# Reshaping an antibody interface against pullulanase

The starting design is an antibody Fv modelled against an acidic surface of a Bacillaceae pullulanase, possibly one domain of it.

Target: MIITGHTMEELKDPTGILSGSRHEMMLAIEVPEDDEMYSESGLYIKAIFVQDGDESRIAQYQIIERDSESILDFELEEDEEAQLLQYCKEAVTN

Starting design: VH: QVQLVQSGAEVKKPGASVKVSCKASGYTSTNRMLNWMRQAPGQGLEWMGWIMIGLGETTYADKFQGRVTFTLDTSISTAYMELSRLRSDDTAVYYCARSGSRIPGFAYWGQGTLVTVSS VL: DVVMTQSPLSLPVTLGQPASISCRSSQSLVNSKGKSYLHWYLQKPGQSPQLLIYLASKRASGVPDRFSGSGSGTDFTLKISRVEAEDVGVYYCMQNLHLPRTFGQGTKLEIK

Computed backbone of the complex, before any changes:
Amino acid sequence: MIITGHTMEELKDPTGILSGSRHEMMLAIEVPEDDEMYSESGLYIKAIFVQDGDESRIAQYQIIERDSESILDFELEEDEEAQLLQYCKEAVTN
Amino acid sequence: QVQLVQSGAEVKKPGASVKVSCKASGYTSTNRMLNWMRQAPGQGLEWMGWIMIGLGETTYADKFQGRVTFTLDTSISTAYMELSRLRSDDTAVYYCARSGSRIPGFAYWGQGTLVTVSS
Amino acid sequence: DVVMTQSPLSLPVTLGQPASISCRSSQSLVNSKGKSYLHWYLQKPGQSPQLLIYLASKRASGVPDRFSGSGSGTDFTLKISRVEAEDVGVYYCMQNLHLPRTFGQGTKLEIK
């Protein structure tokens, strides 16, 4: 999996109940053409990235097909989730 | 490797609520969607909605909106489906299910929980 | 909602003979690359549904090669080249491109 670009938006918590910061990340991704998940129109991941003190995590994600905007029932593999987390960490610090 | 184990059968009266559990085992360290379905006796399968295992965000089929609640207890890897204001036509087997990494169909199903609603 | 219509609803078959089940959707299940988000399940008597075919044509792990799926868009077929006694049960198609996710009514396969 290759992450080819992103947009992000900080999610404000007006209640102050949730600790840490949250960003909605929209990540353009590519997978090999022989991957079950491959789509010629492209894929993106909608993720909620949470930072709380020294800890960072992907709270949730959805894999979305670009043309149809359909939420696909695929799951990322462990190395792909690690890649997503690392990318989001770098994106918010740059 | 993933197993979904559901709570046992329940008998309820009309107007009551029921809460069915679905405990995941295996390597489920990532955020995933857990789907809930039901099947009335002698009938087909009906999708009720999903819960996202991370933040517990839910999507409900319109038919169940307002009567069903999906929740999580991540400390014990368990999801719950609560259906309120039960009617006799809510008698069904209730299933939890999820997809695989590169298998977008529901590859893993719980064993089912029979809920009987009778006066 | 996408309506999934199966045919036939009852399918008596002689052991060793082929069987064919049709599923039609009210909307296209094809993404931009021609992958169809149509899946087939078998529910054996007294059991949970089990995935047989995903993405219209791909066999799930452990599914015998006598099962095959075909079709694209709105019209899909599940075929069993030679029916065995263990194939008895109810077959469902399901789509998960659109919300809500929807199932066909089921096809009950019986040995006659």

HC and LC mark the binder's heavy and light chains, each numbered sequentially, and unprefixed residues belong to the target. HC CDR2 lies across the strands bearing Q60 and I71, HC CDR3 follows the loop from D73 to E77, and LC CDR1 covers D35 to S41. Arginines from both chains form salt bridges with the target.

All structures and outcomes here are computed rather than measured. Each variant is compared with the template, the best design so far.

## LC S32Y

LC S32 hydrogen-bonds to S39 and S41. With tyrosine there, the binder's predicted hold loosens. The model cannot place this variant reliably, but a large ring may fit poorly where a small hydroxyl sits against the loop.

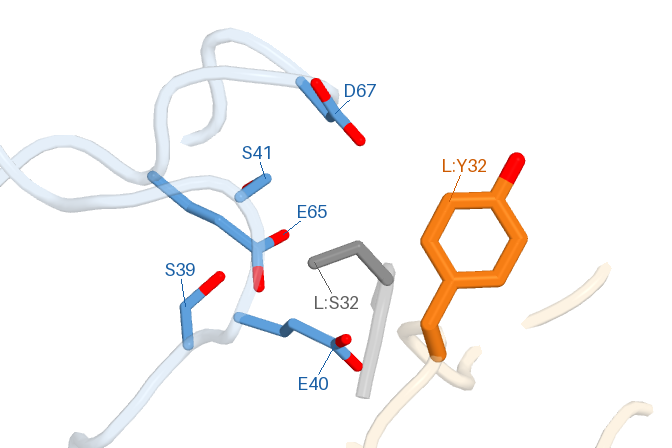
LC S32Y near S39, S41 and E65, with the old side chain gray, the new one orange and target residues blue. Only one of the repeated predictions is pictured each time, with dashes for its possible hydrogen bonds; only those that persist from model to model count as bonds in the text.

## HC G100N + HC R102K + LC Y37W

HC G100 grazes D73 to E75, and LC Y37 rests on L72 and F74. HC R102 lies against D35 to M37 and F74, forms salt bridges with D35 and E80, and bonds to the E75 backbone.

Predicted affinity goes down, with no dependable structure to inspect. Lysine may fail to reproduce arginine's branching network, though any of the replacements could be responsible.

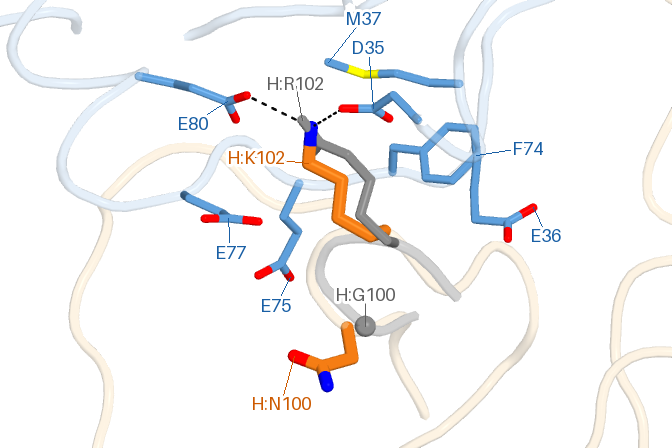
HC R102K + HC G100N near D35, F74, E75 and E80.

## LC K33S

LC K33 leans on Y38. The computed binding call for serine is a gain, making this the template.

LC S33 touches both Y38 and S39, while LC K35 loses its bond to the E36 backbone. The replaced lysine has no salt bridge to give up, so serine may settle against the loop at little cost.

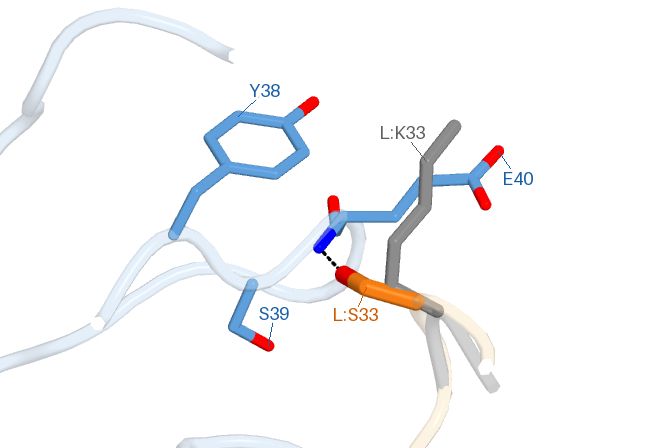
LC K33S beside Y38, S39 and E40.

## HC S101R + LC K35Q + LC Y37M

HC S101 pairs backbones with E75 and hydrogen-bonds to E77. LC K35 contacts E36 and Y38, and LC Y37 contacts L72 and F74.

With these replacements, the predicted hold loosens sharply. No trustworthy pose shows why, though crowding near E75 and loss of the aromatic ring are both plausible.

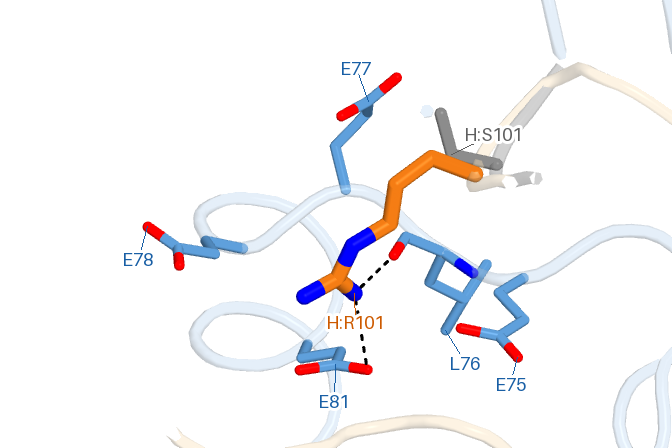
HC S101R near E75, L76 and E77.

## HC G100A + LC Y37F

HC G100 skims D73 to E75, while LC Y37 covers L72 and F74. Predicted affinity goes up, and both replacements enter the template.

The new residues keep the same partners, while HC R32 gains contact with Y61 and HC P104 with D73. Removing the hydroxyl may suit the hydrophobic patch, and alanine may steady the loop, but their contributions cannot be separated.

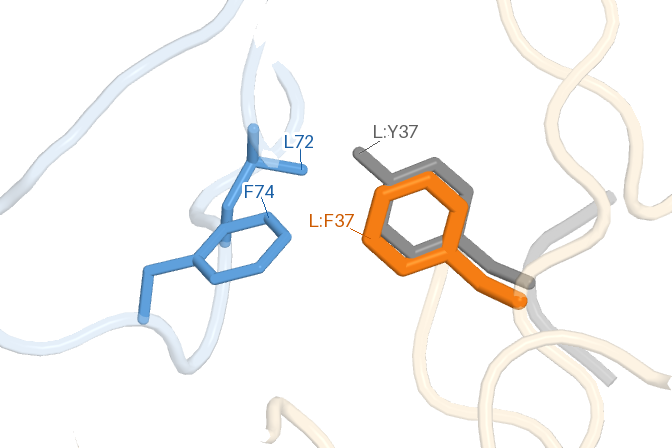
LC Y37F beside L72 and F74.

## HC N31A + HC S101G

In this template, HC N31 only brushes E75. HC S101 lies against E75, bonds with it in several ways, and also bonds to E77. The computed call is a gain, and the pair is carried forward.

HC A31 settles on Q60 and Y61. HC G101 keeps its backbone bonds to E75 but loses E77, suggesting that the serine hydroxyl is dispensable. Elsewhere, LC S32 gains a bond to E65, while HC T30 releases E81 and HC R32 leaves Y61. Either replacement could supply the benefit.

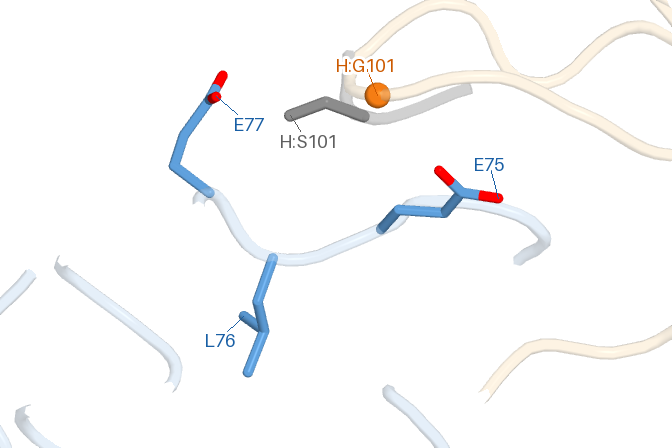
HC S101G alongside E75, L76 and E77.

## HC E57D + LC N31I + LC K35H

HC E57 touches and hydrogen-bonds to Q60, as LC N31 does with E65. LC K35 rests on E36. With these replacements, the predicted hold tightens, and all three join the template.

HC D57 keeps the Q60 bond, LC H35 stays on E36, and LC I31 packs against S39 and E65. LC S32 trades its bonds to S39, S41 and E65 for backbone pairing with E40 and packing on S41, while LC S33 also bonds to E40. This reseating of the loop may explain the gain, though no replacement is tested alone.

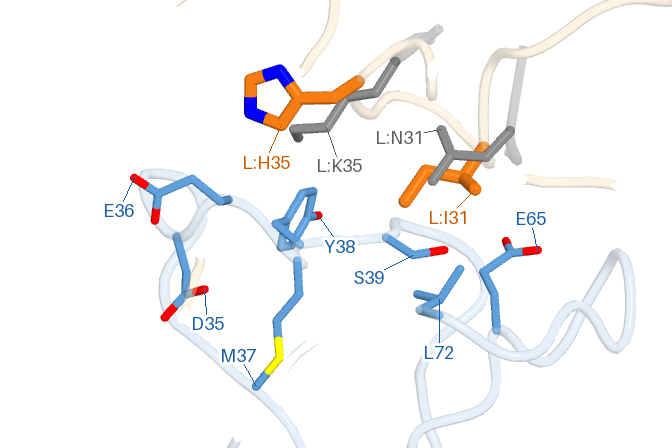
LC N31I + LC K35H near E36, S39 and E65.

## HC F106N + LC F37T

HC F106 scarcely reaches D73, whereas LC F37 lies on L72 and F74. Predicted affinity falls steeply.

Neither new residue maintains target contact. Some polar contacts appear elsewhere, but HC S99 loses its bond to D73 and LC S32 its pairing with E40. Threonine is probably too short for the hydrophobic patch, and removing HC F106 may disturb the antibody's own packing.

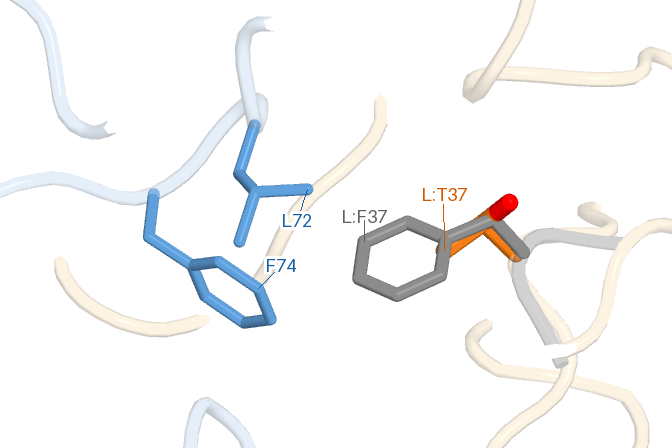
LC F37T beside L72 and F74.

## HC W50R + LC G34V + LC L97K

HC W50 presses on I71, LC G34 grazes Y38, and LC L97 holds S70 through packing and a backbone hydrogen bond. The computed call is a large loss.

HC R50 forms a salt bridge with D73, LC V34 still hardly meets Y38, and LC K97 has no lasting contact. The backbone pairing with E40 also disappears. An extra charge pair apparently cannot repay the lost fit.

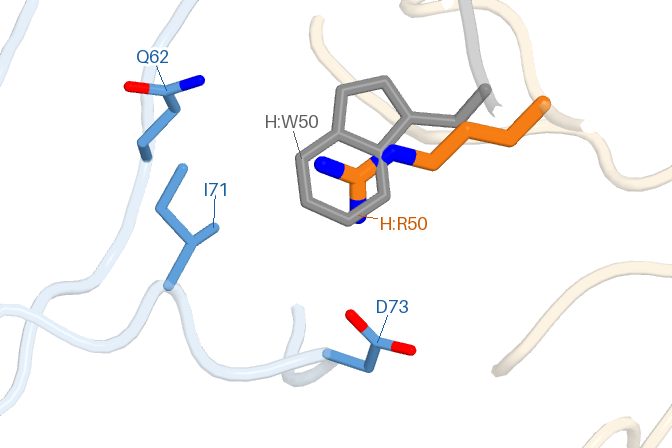
HC W50R near Q62, I71 and D73.

## HC G54V + HC D57N

HC G54 lightly touches A59 and Q60, and HC D57 hydrogen-bonds to Q60. With this pair, the predicted hold loosens greatly.

HC V54 only brushes A59, and HC N57 only brushes Q60. HC L55 loses its backbone bond to Q60, and LC S32 its backbone pairing with E40. Valine may distort a turn that needs glycine, or neutral asparagine may be a weaker partner for Q60.

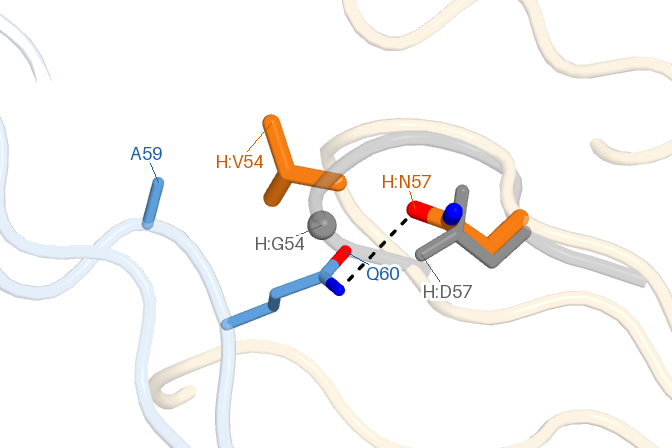
HC G54V + HC D57N beside A59 and Q60.

## HC M52F

HC M52 lies across Q60 and Q62. Predicted affinity goes down with phenylalanine.

The ring keeps both partners, and HC CDR1 gains contacts with I58, Y61 and E81. However, HC M33 comes off I71 and D73, and HC W50 off I71. The rigid ring probably shifts neighbours that flexible methionine leaves seated.

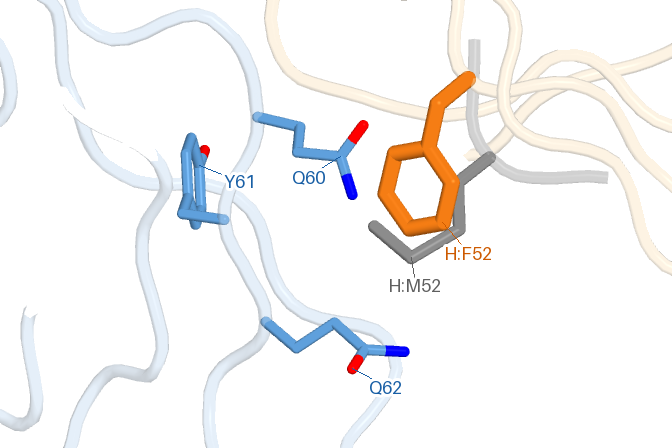
HC M52F against Q60, Y61 and Q62.

## HC A100N + LC S33Y

HC A100 just reaches E75, while LC S33 touches and hydrogen-bonds to E40. The computed call is essentially no change, so the template stays.

HC N100 remains marginal, and LC Y33 contacts E40 without the bond. Both positions seem to have room for larger residues, although opposing effects could cancel.

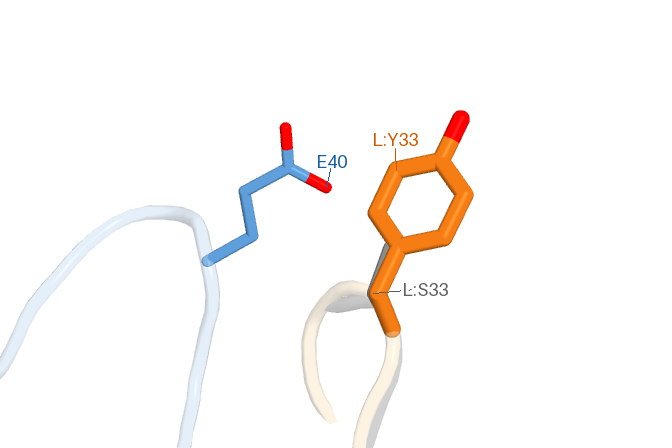
LC S33Y beside E40.

## HC Y27N + HC G101E

HC Y27 skims E75, which HC G101 binds through its backbone. With these replacements, the predicted hold loosens.

HC N27 makes no consistent contact. HC E101 retains the backbone pairing and touches E75 and E77, but brings negative charge close to E75. Repulsion is a likely cost, and losing the tyrosine may add to it.

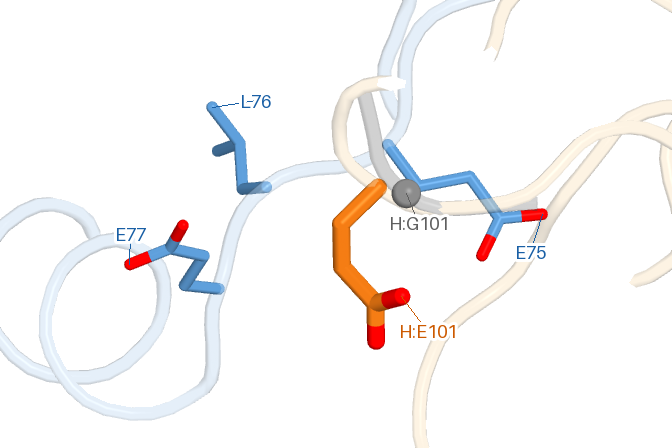
HC G101E near E75, L76 and E77.

## HC D57L + HC S99R + HC R102H

HC D57 bonds to Q60 and HC S99 to the D73 backbone. HC R102 bridges D35 and E80 while contacting E36, M37, F74 and E75.

Predicted affinity drops sharply, and the pose is too uncertain to interpret. Chemically, leucine's side chain cannot hydrogen-bond, arginine may crowd the serine site, and short, mostly neutral histidine is unlikely to preserve the salt bridges.

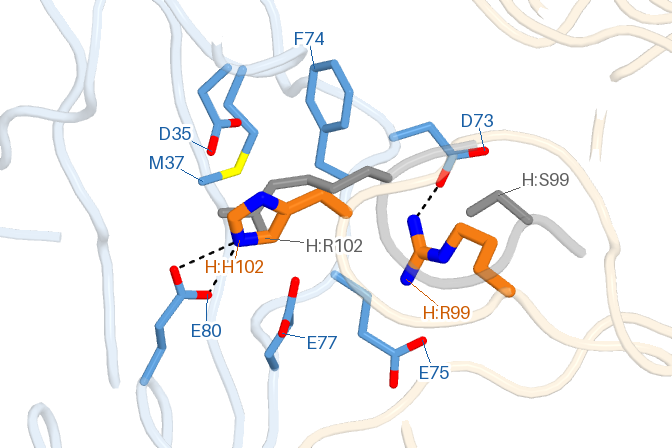
HC R102H + HC S99R near D35, D73, E75 and E80.

## HC Y27F + HC L55Q + LC R101H

HC Y27 grazes E75, and HC L55 covers I48, A59 and Q60. LC R101 forms a salt bridge with D73 and bonds to the I71 backbone. The computed call is a large loss.

HC Q55 preserves leucine's contacts, but HC F27 and LC H101 have no stable partners, and HC M33 leaves I71 and D73. Losing the arginine is the most visible explanation, though glutamine may also suit hydrophobic I48 poorly.

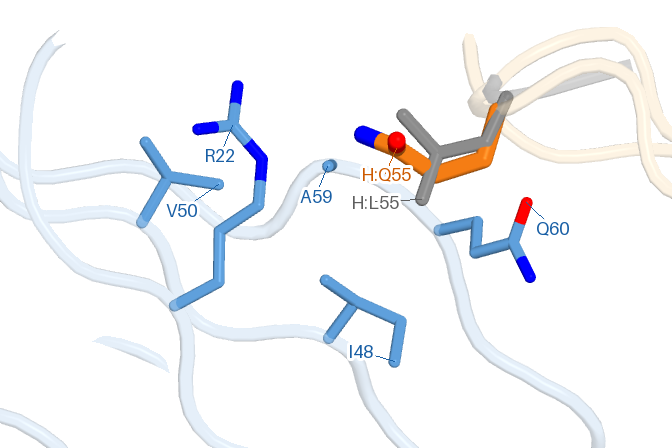
HC L55Q near I48, A59 and Q60.

## The resulting design

The best design is HC N31A + HC E57D + HC G100A + HC S101G + LC N31I + LC K33S + LC K35H + LC Y37F. It is predicted to bind far better than the start, with a confidently modelled interface.

Final sequence: VH: QVQLVQSGAEVKKPGASVKVSCKASGYTSTARMLNWMRQAPGQGLEWMGWIMIGLGDTTYADKFQGRVTFTLDTSISTAYMELSRLRSDDTAVYYCARSAGRIPGFAYWGQGTLVTVSS VL: DVVMTQSPLSLPVTLGQPASISCRSSQSLVISSGHSFLHWYLQKPGQSPQLLIYLASKRASGVPDRFSGSGSGTDFTLKISRVEAEDVGVYYCMQNLHLPRTFGQGTKLEIK

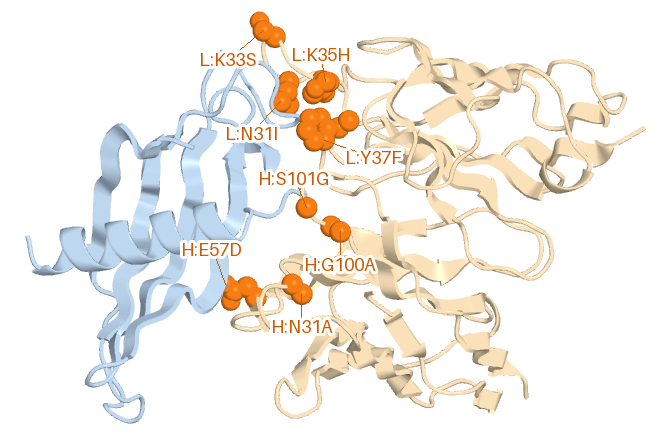
The final complex, with the target pale blue, the binder pale orange and changed side chains as orange spheres.

## What this target wants

The predictions favor arginines placed against specific acids: HC R102 at D35 and E80, and LC R101 at D73. HC R98 also pairs with E75 but is never varied. Around them, the preferred packing comes from aromatic LC F37 on L72 and F74, HC W50 and HC M33 on I71, flexible HC M52 on Q60 and Q62, and hydrophobic HC L55 near I48.

They also favor small residues where backbones meet, namely HC G101 at E75 and LC S32 at E40, along with HC G54 and an acidic HC residue 57 beside Q60.

The models argue against aromatic bulk at LC 32 or HC 52. Less directly, because the evidence comes from combined replacements, they discourage a long charged side chain at HC 101, shortening the anchoring arginines, or trading established packing for extra positive charge.